Student: The target is a DUF86 domain-containing protein from Cytophagales.

Target sequence: MTAYTQQLEEFIQDVLITIHANIRDLEEKKSFADPEEHDYIDGRLFSYIEMMAVLRASARDAGIDPAAIGL

Starting binder sequence: GLTEKEKRARKREIFEEVREPRAELDELRRGMVRVTLRAKFALEEAGNDEEARAAVEAEHAEFEKSYQKAMDEIQEGMRERMEAVDRE

The two are predicted to dock like this:
Amino acid sequence: MTAYTQQLEEFIQDVLITIHANIRDLEEKKSFADPEEHDYIDGRLFSYIEMMAVLRASARDAGIDPAAIGL
Amino acid sequence: GLTEKEKRARKREIFEEVREPRAELDELRRGMVRVTLRAKFALEEAGNDEEARAAVEAEHAEFEKSYQKAMDEIQEGMRERMEAVDRE
Repeated sequence: MTAYTQQLEEFIQDVLITIHANIRDLEEKKSFADPEEHDYIDGRLFSYIEMMAVLRASARDAGIDPAAIGL
Repeated sequence: GLTEKEKRARKREIFEEVREPRAELDELRRGMVRVTLRAKFALEEAGNDEEARAAVEAEHAEFEKSYQKAMDEIQEGMRERMEAVDRE
């Protein structure tokens, strides 16, 4: 395994960890959000869901099992 | 006791106050990912050496147990603070 390949895998995982953290933070905020904030938070969550779907589809097209890399 | 609006405001304050524990959780997750990648590369290097593979898997499993325990302790502390608001 080359140093470049290892760096790329670490970079990808760091990005995915950050995305998951953002989703978790939004879900937690929704549990104590005022009712008028719910549509905004839901909109943010739907954008992340759509982005994750794009990432999973791209991984499959590249021959990568999405589950194996945390998608 | 507190109204529902006051409880939400208090929980929002707590969420901001636990910023450092939340960051600690994220650092634990990053560390666990790094250890898991290291185990993957060690398994590739071990090839068909069954004893080497078993050692890598055992070490990774022990690390994962320690990781989950640390995660649970931090999360329980934050959860208790949030649940206490509901008893106000």

Tutor: All structures and effects on binding here are a model's predictions, plausible but never measured.

Student: What does R8Y do in the binder's first helix?

Tutor: It scores far below the starting design. Binder R8 rests against target F32 and D34 and forms a salt bridge with D34. Tyrosine keeps only the F32 contact, so the charge pair probably matters. R8 stays.

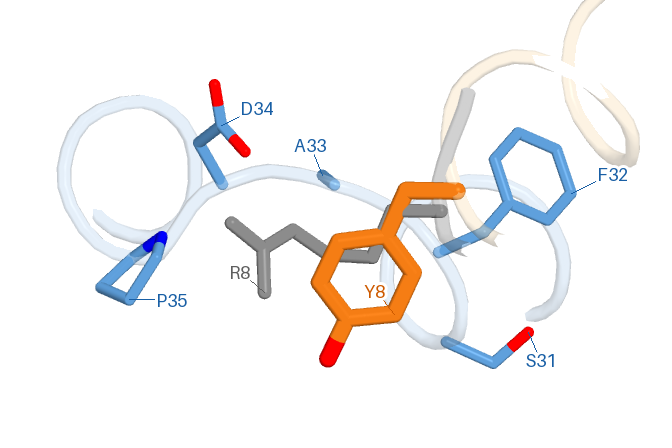
R8Y beside target F32 and D34, with the old side chain in gray, the new one in orange and target residues in blue. Each close-up shows one of several predicted models, with close polar atoms joined by dashes; only those that persist from model to model count as bonds in the text.

Student: And K40H, toward the other end of that helix?

Tutor: Predicted affinity decreases. Binder K40 forms a salt bridge with target E9, whereas histidine, shorter and mostly uncharged, finds no lasting partner. The starting sequence remains the working design.

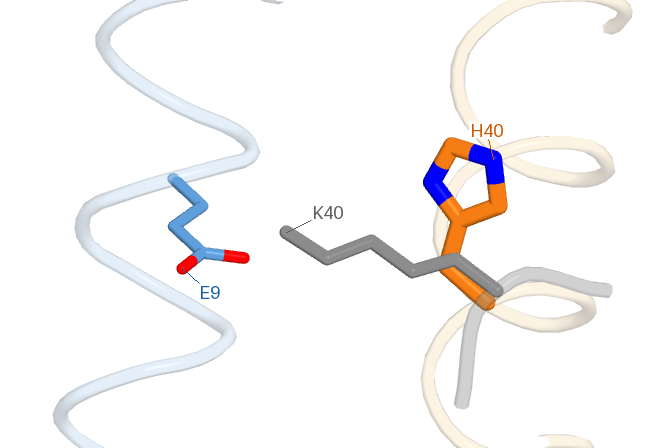
K40H with target E9.

Student: What about R22P with R30Y, both in the middle of the helix?

Tutor: This variant ranks far lower. Binder R22 pairs with target D25, while binder R30 pairs with target D14, touches I17 and hydrogen-bonds to T18. The variant cannot be placed reliably on the target, so its contacts are unknown. Lost charges could be responsible, as could proline's tendency to break helices.

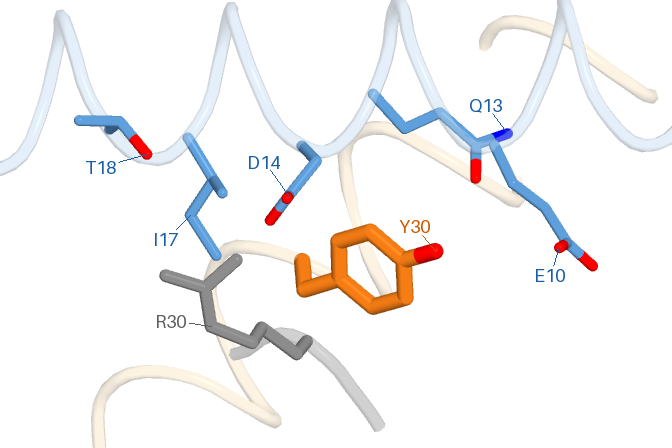
R30Y near target D14, I17 and T18.

Student: How do R8E, F15N, D26F and R29K fare together?

Tutor: They are expected to reduce affinity sharply, and the binding arrangement becomes uncertain. R8E puts a negative charge where target D34 had a positive partner. F15N removes a ring that lies against target D25, E28, K29 and F32. D26F gives up a salt bridge to target R24, and R29K retains a positive charge where R29 faces that arginine. Their separate effects are unknown.

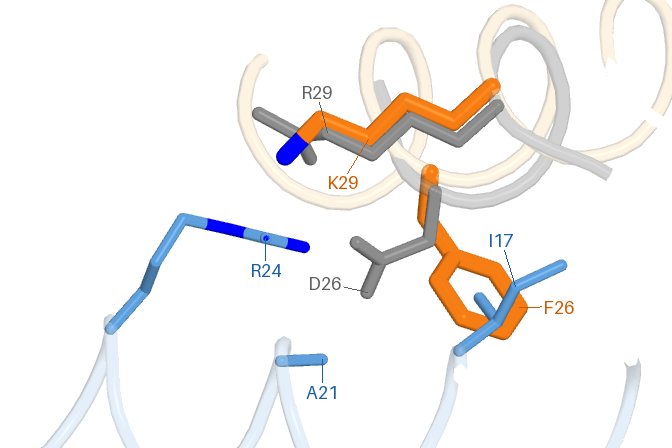
D26F and R29K near target I17, A21 and R24, with the variant overlaid on the working design's pose.

Student: What happens with K11Q, R22I, R29T and E44K?

Tutor: Predicted affinity falls steeply. Binder Q11 still touches target F32, and position 44 has no stable contact either way. Binder I22 loses the bridge to target D25 and only grazes R24, while binder T29 leaves target R24 and just brushes I17. Other contacts also go, including binder R12's bridge to target E37, which suggests a wider loosening.

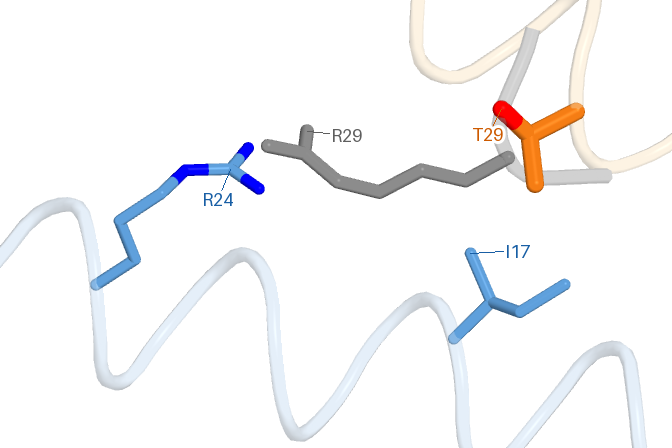
R29T with target I17 and R24.

Student: Suppose the mutations are just R22Q and R29Q.

Tutor: The variant ranks about level with the working design, which is kept. Binder Q22 exchanges the bridge to target D25 for contact with R24. Binder Q29 lies against target I17 and no longer brings a positive charge close to R24. Relief of that repulsion may offset the lost bridge.

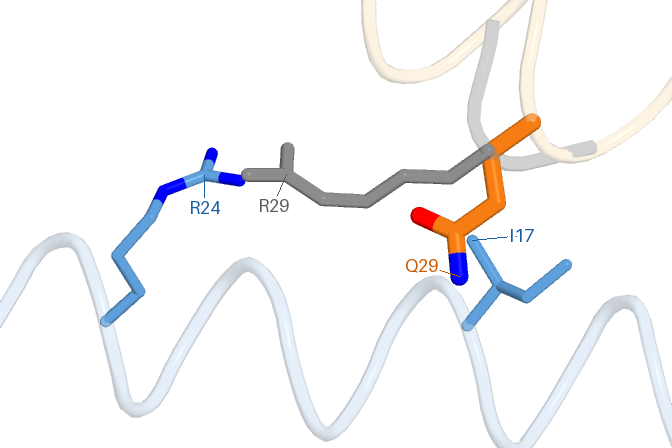
R29Q with target I17 and R24.

Student: What does F41R do, late in the first helix?

Tutor: It is predicted to boost binding and joins the working design. Both side chains lie against target Q6, so the contacts alone don't explain the gain. A positive charge may suit the nearby acidic target residues E9 and E10.

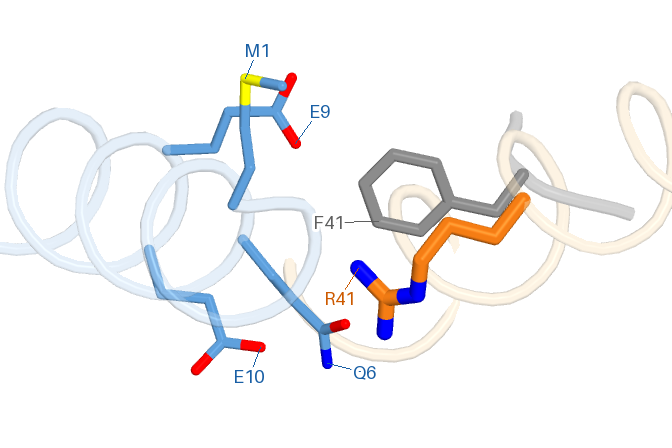
F41R among target M1, Q6, E9 and E10.

Student: And R30W with V33T on that background?

Tutor: The pair scores far below the working design. Binder W30 touches target D14 and I17, but a hydrogen bond replaces the salt bridge to D14, and the bond to T18 disappears. Binder T33 keeps valine's contact with target Q13 and loses I17. The bulky ring may fit poorly, though neither mutation is tested alone.

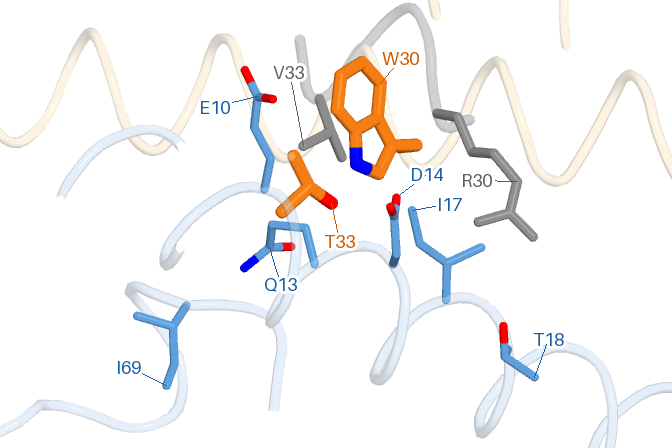
R30W and V33T facing target Q13, D14, I17 and T18.

Student: How about P21D and D26L?

Tutor: Predicted affinity increases, and both are carried forward. Binder position 21 makes no lasting target contact before or after, but replacing proline may steady the first helix. Binder L26 trades aspartate's bridge to target R24 for hydrophobic contact with I17. Meanwhile binder R34 touches target E10, binder R38 forms a salt bridge with it, and binder R30 loses its bridge to target D14. Either mutation could account for the gain.

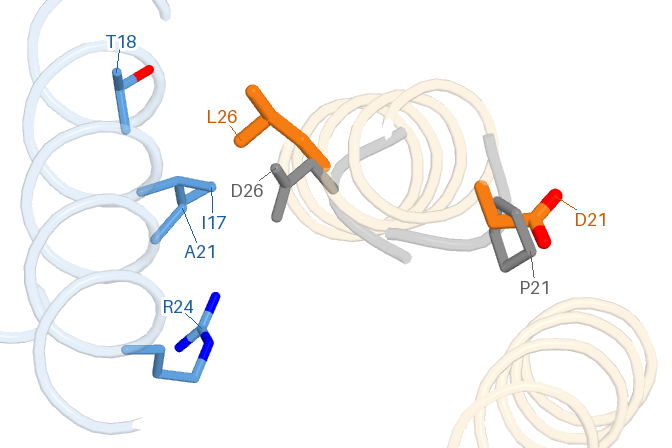
D26L and P21D with target I17, T18, A21 and R24.

Student: What do F15Y and R41Y give?

Tutor: A variant that ranks lower. In the current working design, binder R41 forms salt bridges with target E9 and E10. Tyrosine there keeps the contact with target Q6 but offers the acids only a hydrogen bond to E9. Binder Y15 loses touch with target D25, as does the salt bridge from binder R22. Weaker charge pairing is a plausible cause, even though binder K40 regains its bridge to target E9.

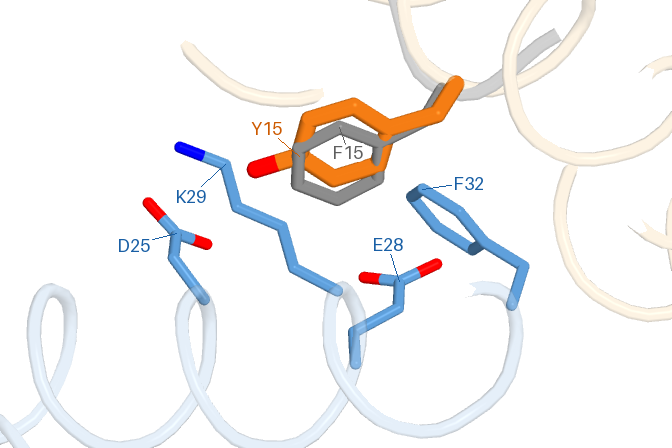
F15Y beside target D25, E28, K29 and F32.

Student: What if two arginines become lysines, R22K and R41K?

Tutor: That is expected to reduce affinity. Binder K22 keeps the bridge to target D25 and adds one to E28, but binder K41 loses target E9 and E10 and scarcely reaches Q6. Position 41 looks the likelier cause: arginine's longer reach and broad charged group may supply something that charge alone cannot.

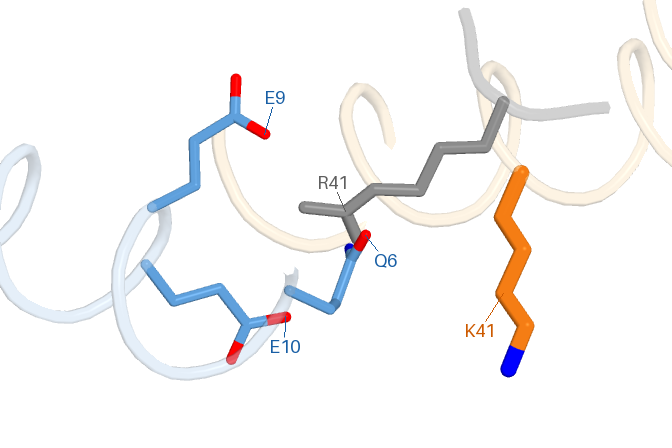
R41K near target Q6, E9 and E10.

Student: And the combination of R8H, R22L, L26F and R30Y?

Tutor: It scores far below the working design, with no trustworthy placement on the target. The mutations remove the positive partners of target D34 and D25 and put two rings where the binder meets target I17. Lost attraction and crowding are both possible, but there are no dependable new contacts to decide between them.

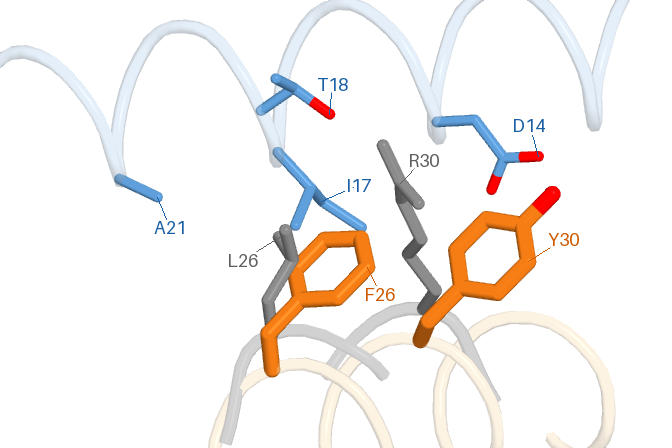
L26F and R30Y near target D14, I17, T18 and A21, with the variant superimposed on the working design's pose.

Student: What comes of T3S, R29E, R30K and V33G?

Tutor: This variant ranks higher and becomes the working design. Binder E29 turns a like-charge encounter with target R24 into a salt bridge, an appealing explanation, though this variant cannot isolate it. Binder K30 keeps contact with target D14 but releases I17 and T18, and binder L26 now reaches that threonine. Binder G33 replaces valine's packing with a backbone hydrogen bond to target Q13. Binder position 3 sits in a loop without stable target contact.

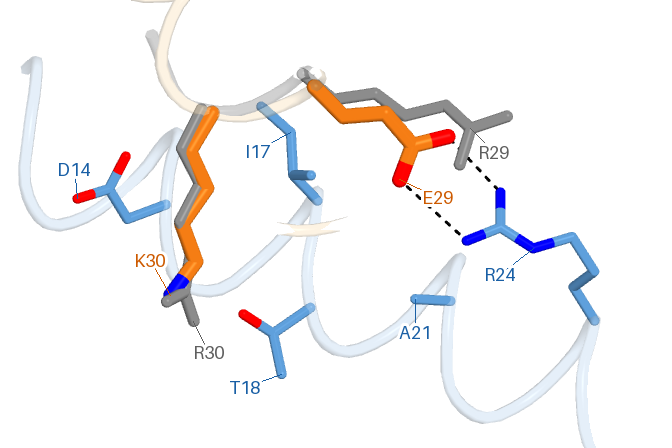
R30K and R29E with target D14, I17, T18 and R24.

Student: How does the binder respond to R8F, L26F, K30Q and K40L?

Tutor: Predicted affinity decreases greatly, and the model cannot settle on how the proteins meet. Binder K40 has no stable contact by now, but the other mutations alter the partners of target D34, I17, T18 and D14. R8F removes the same salt bridge as R8Y, so it probably contributes.

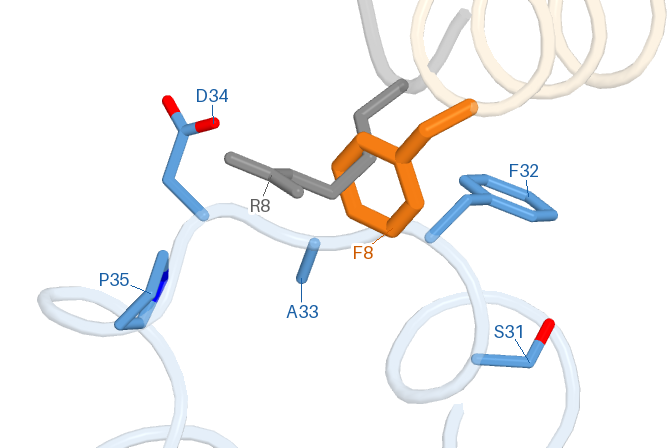
R8F beside target F32 and D34.

Student: What about L26F alone?

Tutor: It is predicted to diminish binding. Phenylalanine keeps leucine's contacts with target I17 and T18 and adds A21, yet distant binder R41 loses a hydrogen bond to the backbone of target Q6. The larger ring may nudge the helix, so that extra local contact has a cost elsewhere. L26 stays.

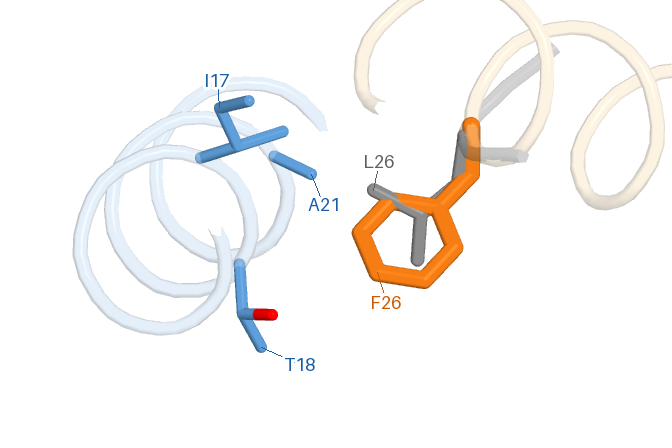
L26F with target I17, T18 and A21.

Student: And L37D, farther along the helix?

Tutor: It ranks lower. Binder L37 nestles against target E9, E10 and Q13, whereas aspartate only skims Q13. The backbone hydrogen bonds involving binder G33 and R41 also vanish. Leucine can cover the carbon portions of those polar side chains, while a short acid probably covers less and repels the glutamates.

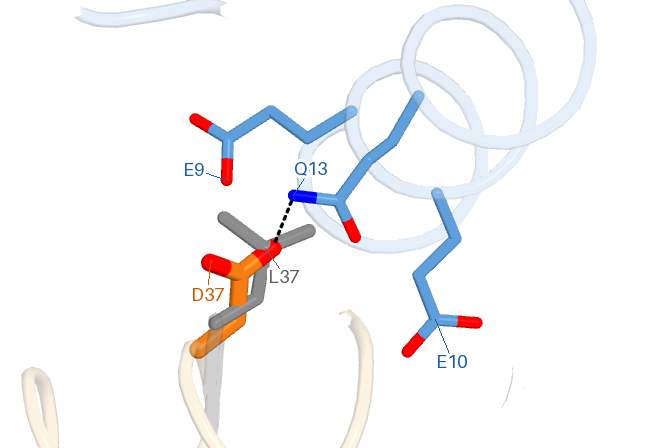
L37D facing target E9, E10 and Q13.

Student: What do R12K and F15W do, early in the helix?

Tutor: Predicted affinity is essentially unchanged, so neither is adopted. Like arginine, binder K12 touches target F32 and bridges to D34 and E37. Binder W15 covers target D25, E28, K29 and F32, just as phenylalanine does. These positions seem to tolerate this pair of similar replacements.

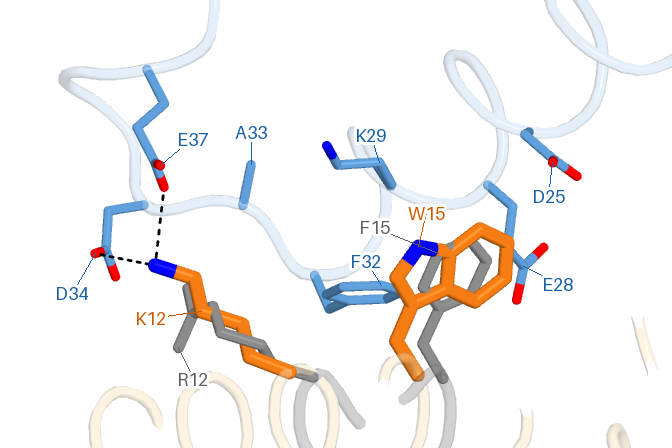
F15W and R12K near target D25, E28, K29, F32, D34 and E37.

Student: How does E29D compare?

Tutor: It scores about the same, and E29 stays. The shorter acid still forms the salt bridge with target R24, although binder R41 loses contact with target M1. Charge appears to matter more than exact length here.

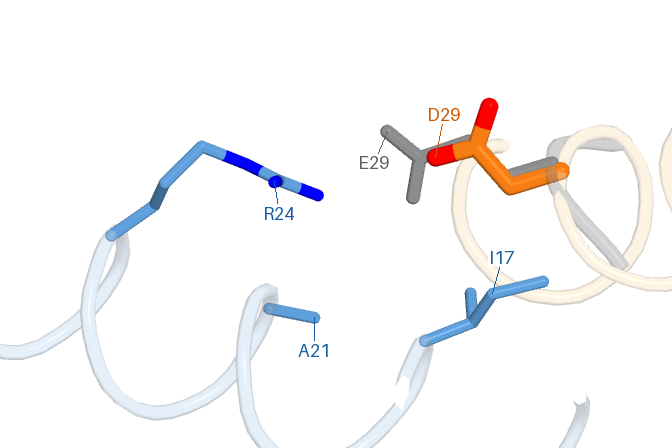
E29D with target I17, A21 and R24.

Student: And E29A together with D49S?

Tutor: They are expected to reduce affinity substantially. Binder A29 loses the bridge to target R24 and hardly reaches I17. Binder R22 now sits near that same positive target residue, and binder L26 loses target T18, although binder R19 gains a bridge to target D25. Binder position 49 lies in a loop with no lasting target contact, so losing the acid at 29 is the likelier cause.

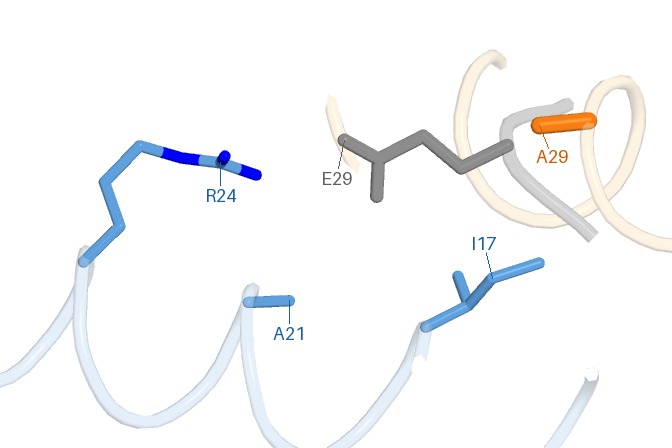
E29A with target I17, A21 and R24.

Student: Which design comes out best overall?

Tutor: The one carrying T3S, P21D, D26L, R29E, R30K, V33G and F41R. It ranks far higher than the start, and its interface is predicted with confidence.

Final binder sequence: GLSEKEKRARKREIFEEVREDRAELLELEKGMGRVTLRAKRALEEAGNDEEARAAVEAEHAEFEKSYQKAMDEIQEGMRERMEAVDRE

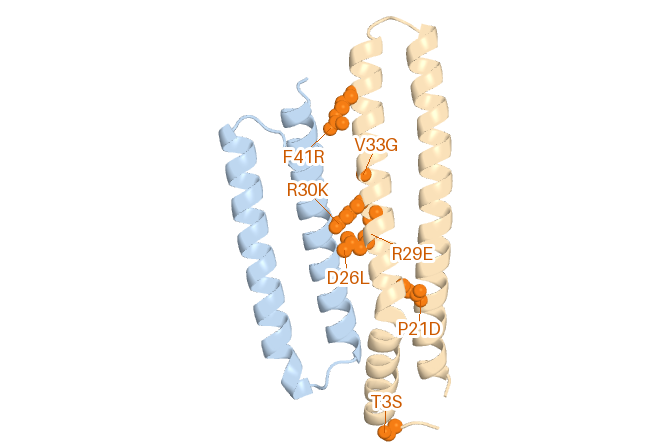
The whole final complex, with the target in pale blue, the binder in pale orange and side chains that differ from the start as orange spheres.

Student: So what does this target want from a binder?

Tutor: The predictions favor a long helix that matches a largely acidic surface with positive side chains. At one end, they favor binder R8 and a positive residue at 12, facing target D34 and E37. These join binder K11 and an aromatic ring at 15, phenylalanine or tryptophan, around target F32.

In the middle, target R24 is the positive exception, and the predictions favor either acid at binder position 29 opposite it. Leucine at 26 suits target I17 and T18. The best design also pairs binder R22 with target D25, binder K30 and R34 with target D14, and binder G33 with target Q13, though their individual contributions are untested. At the far end, the favored residues are leucine at 37 and arginine at 41, against target E9 and E10.

The predictions argue against tyrosine at binder position 8, phenylalanine at 26 and aspartate at 37. With less certainty, because other mutations accompany them, they also disfavor proline at 22, alanine at 29, large rings at 30, and lysine or tyrosine at 41.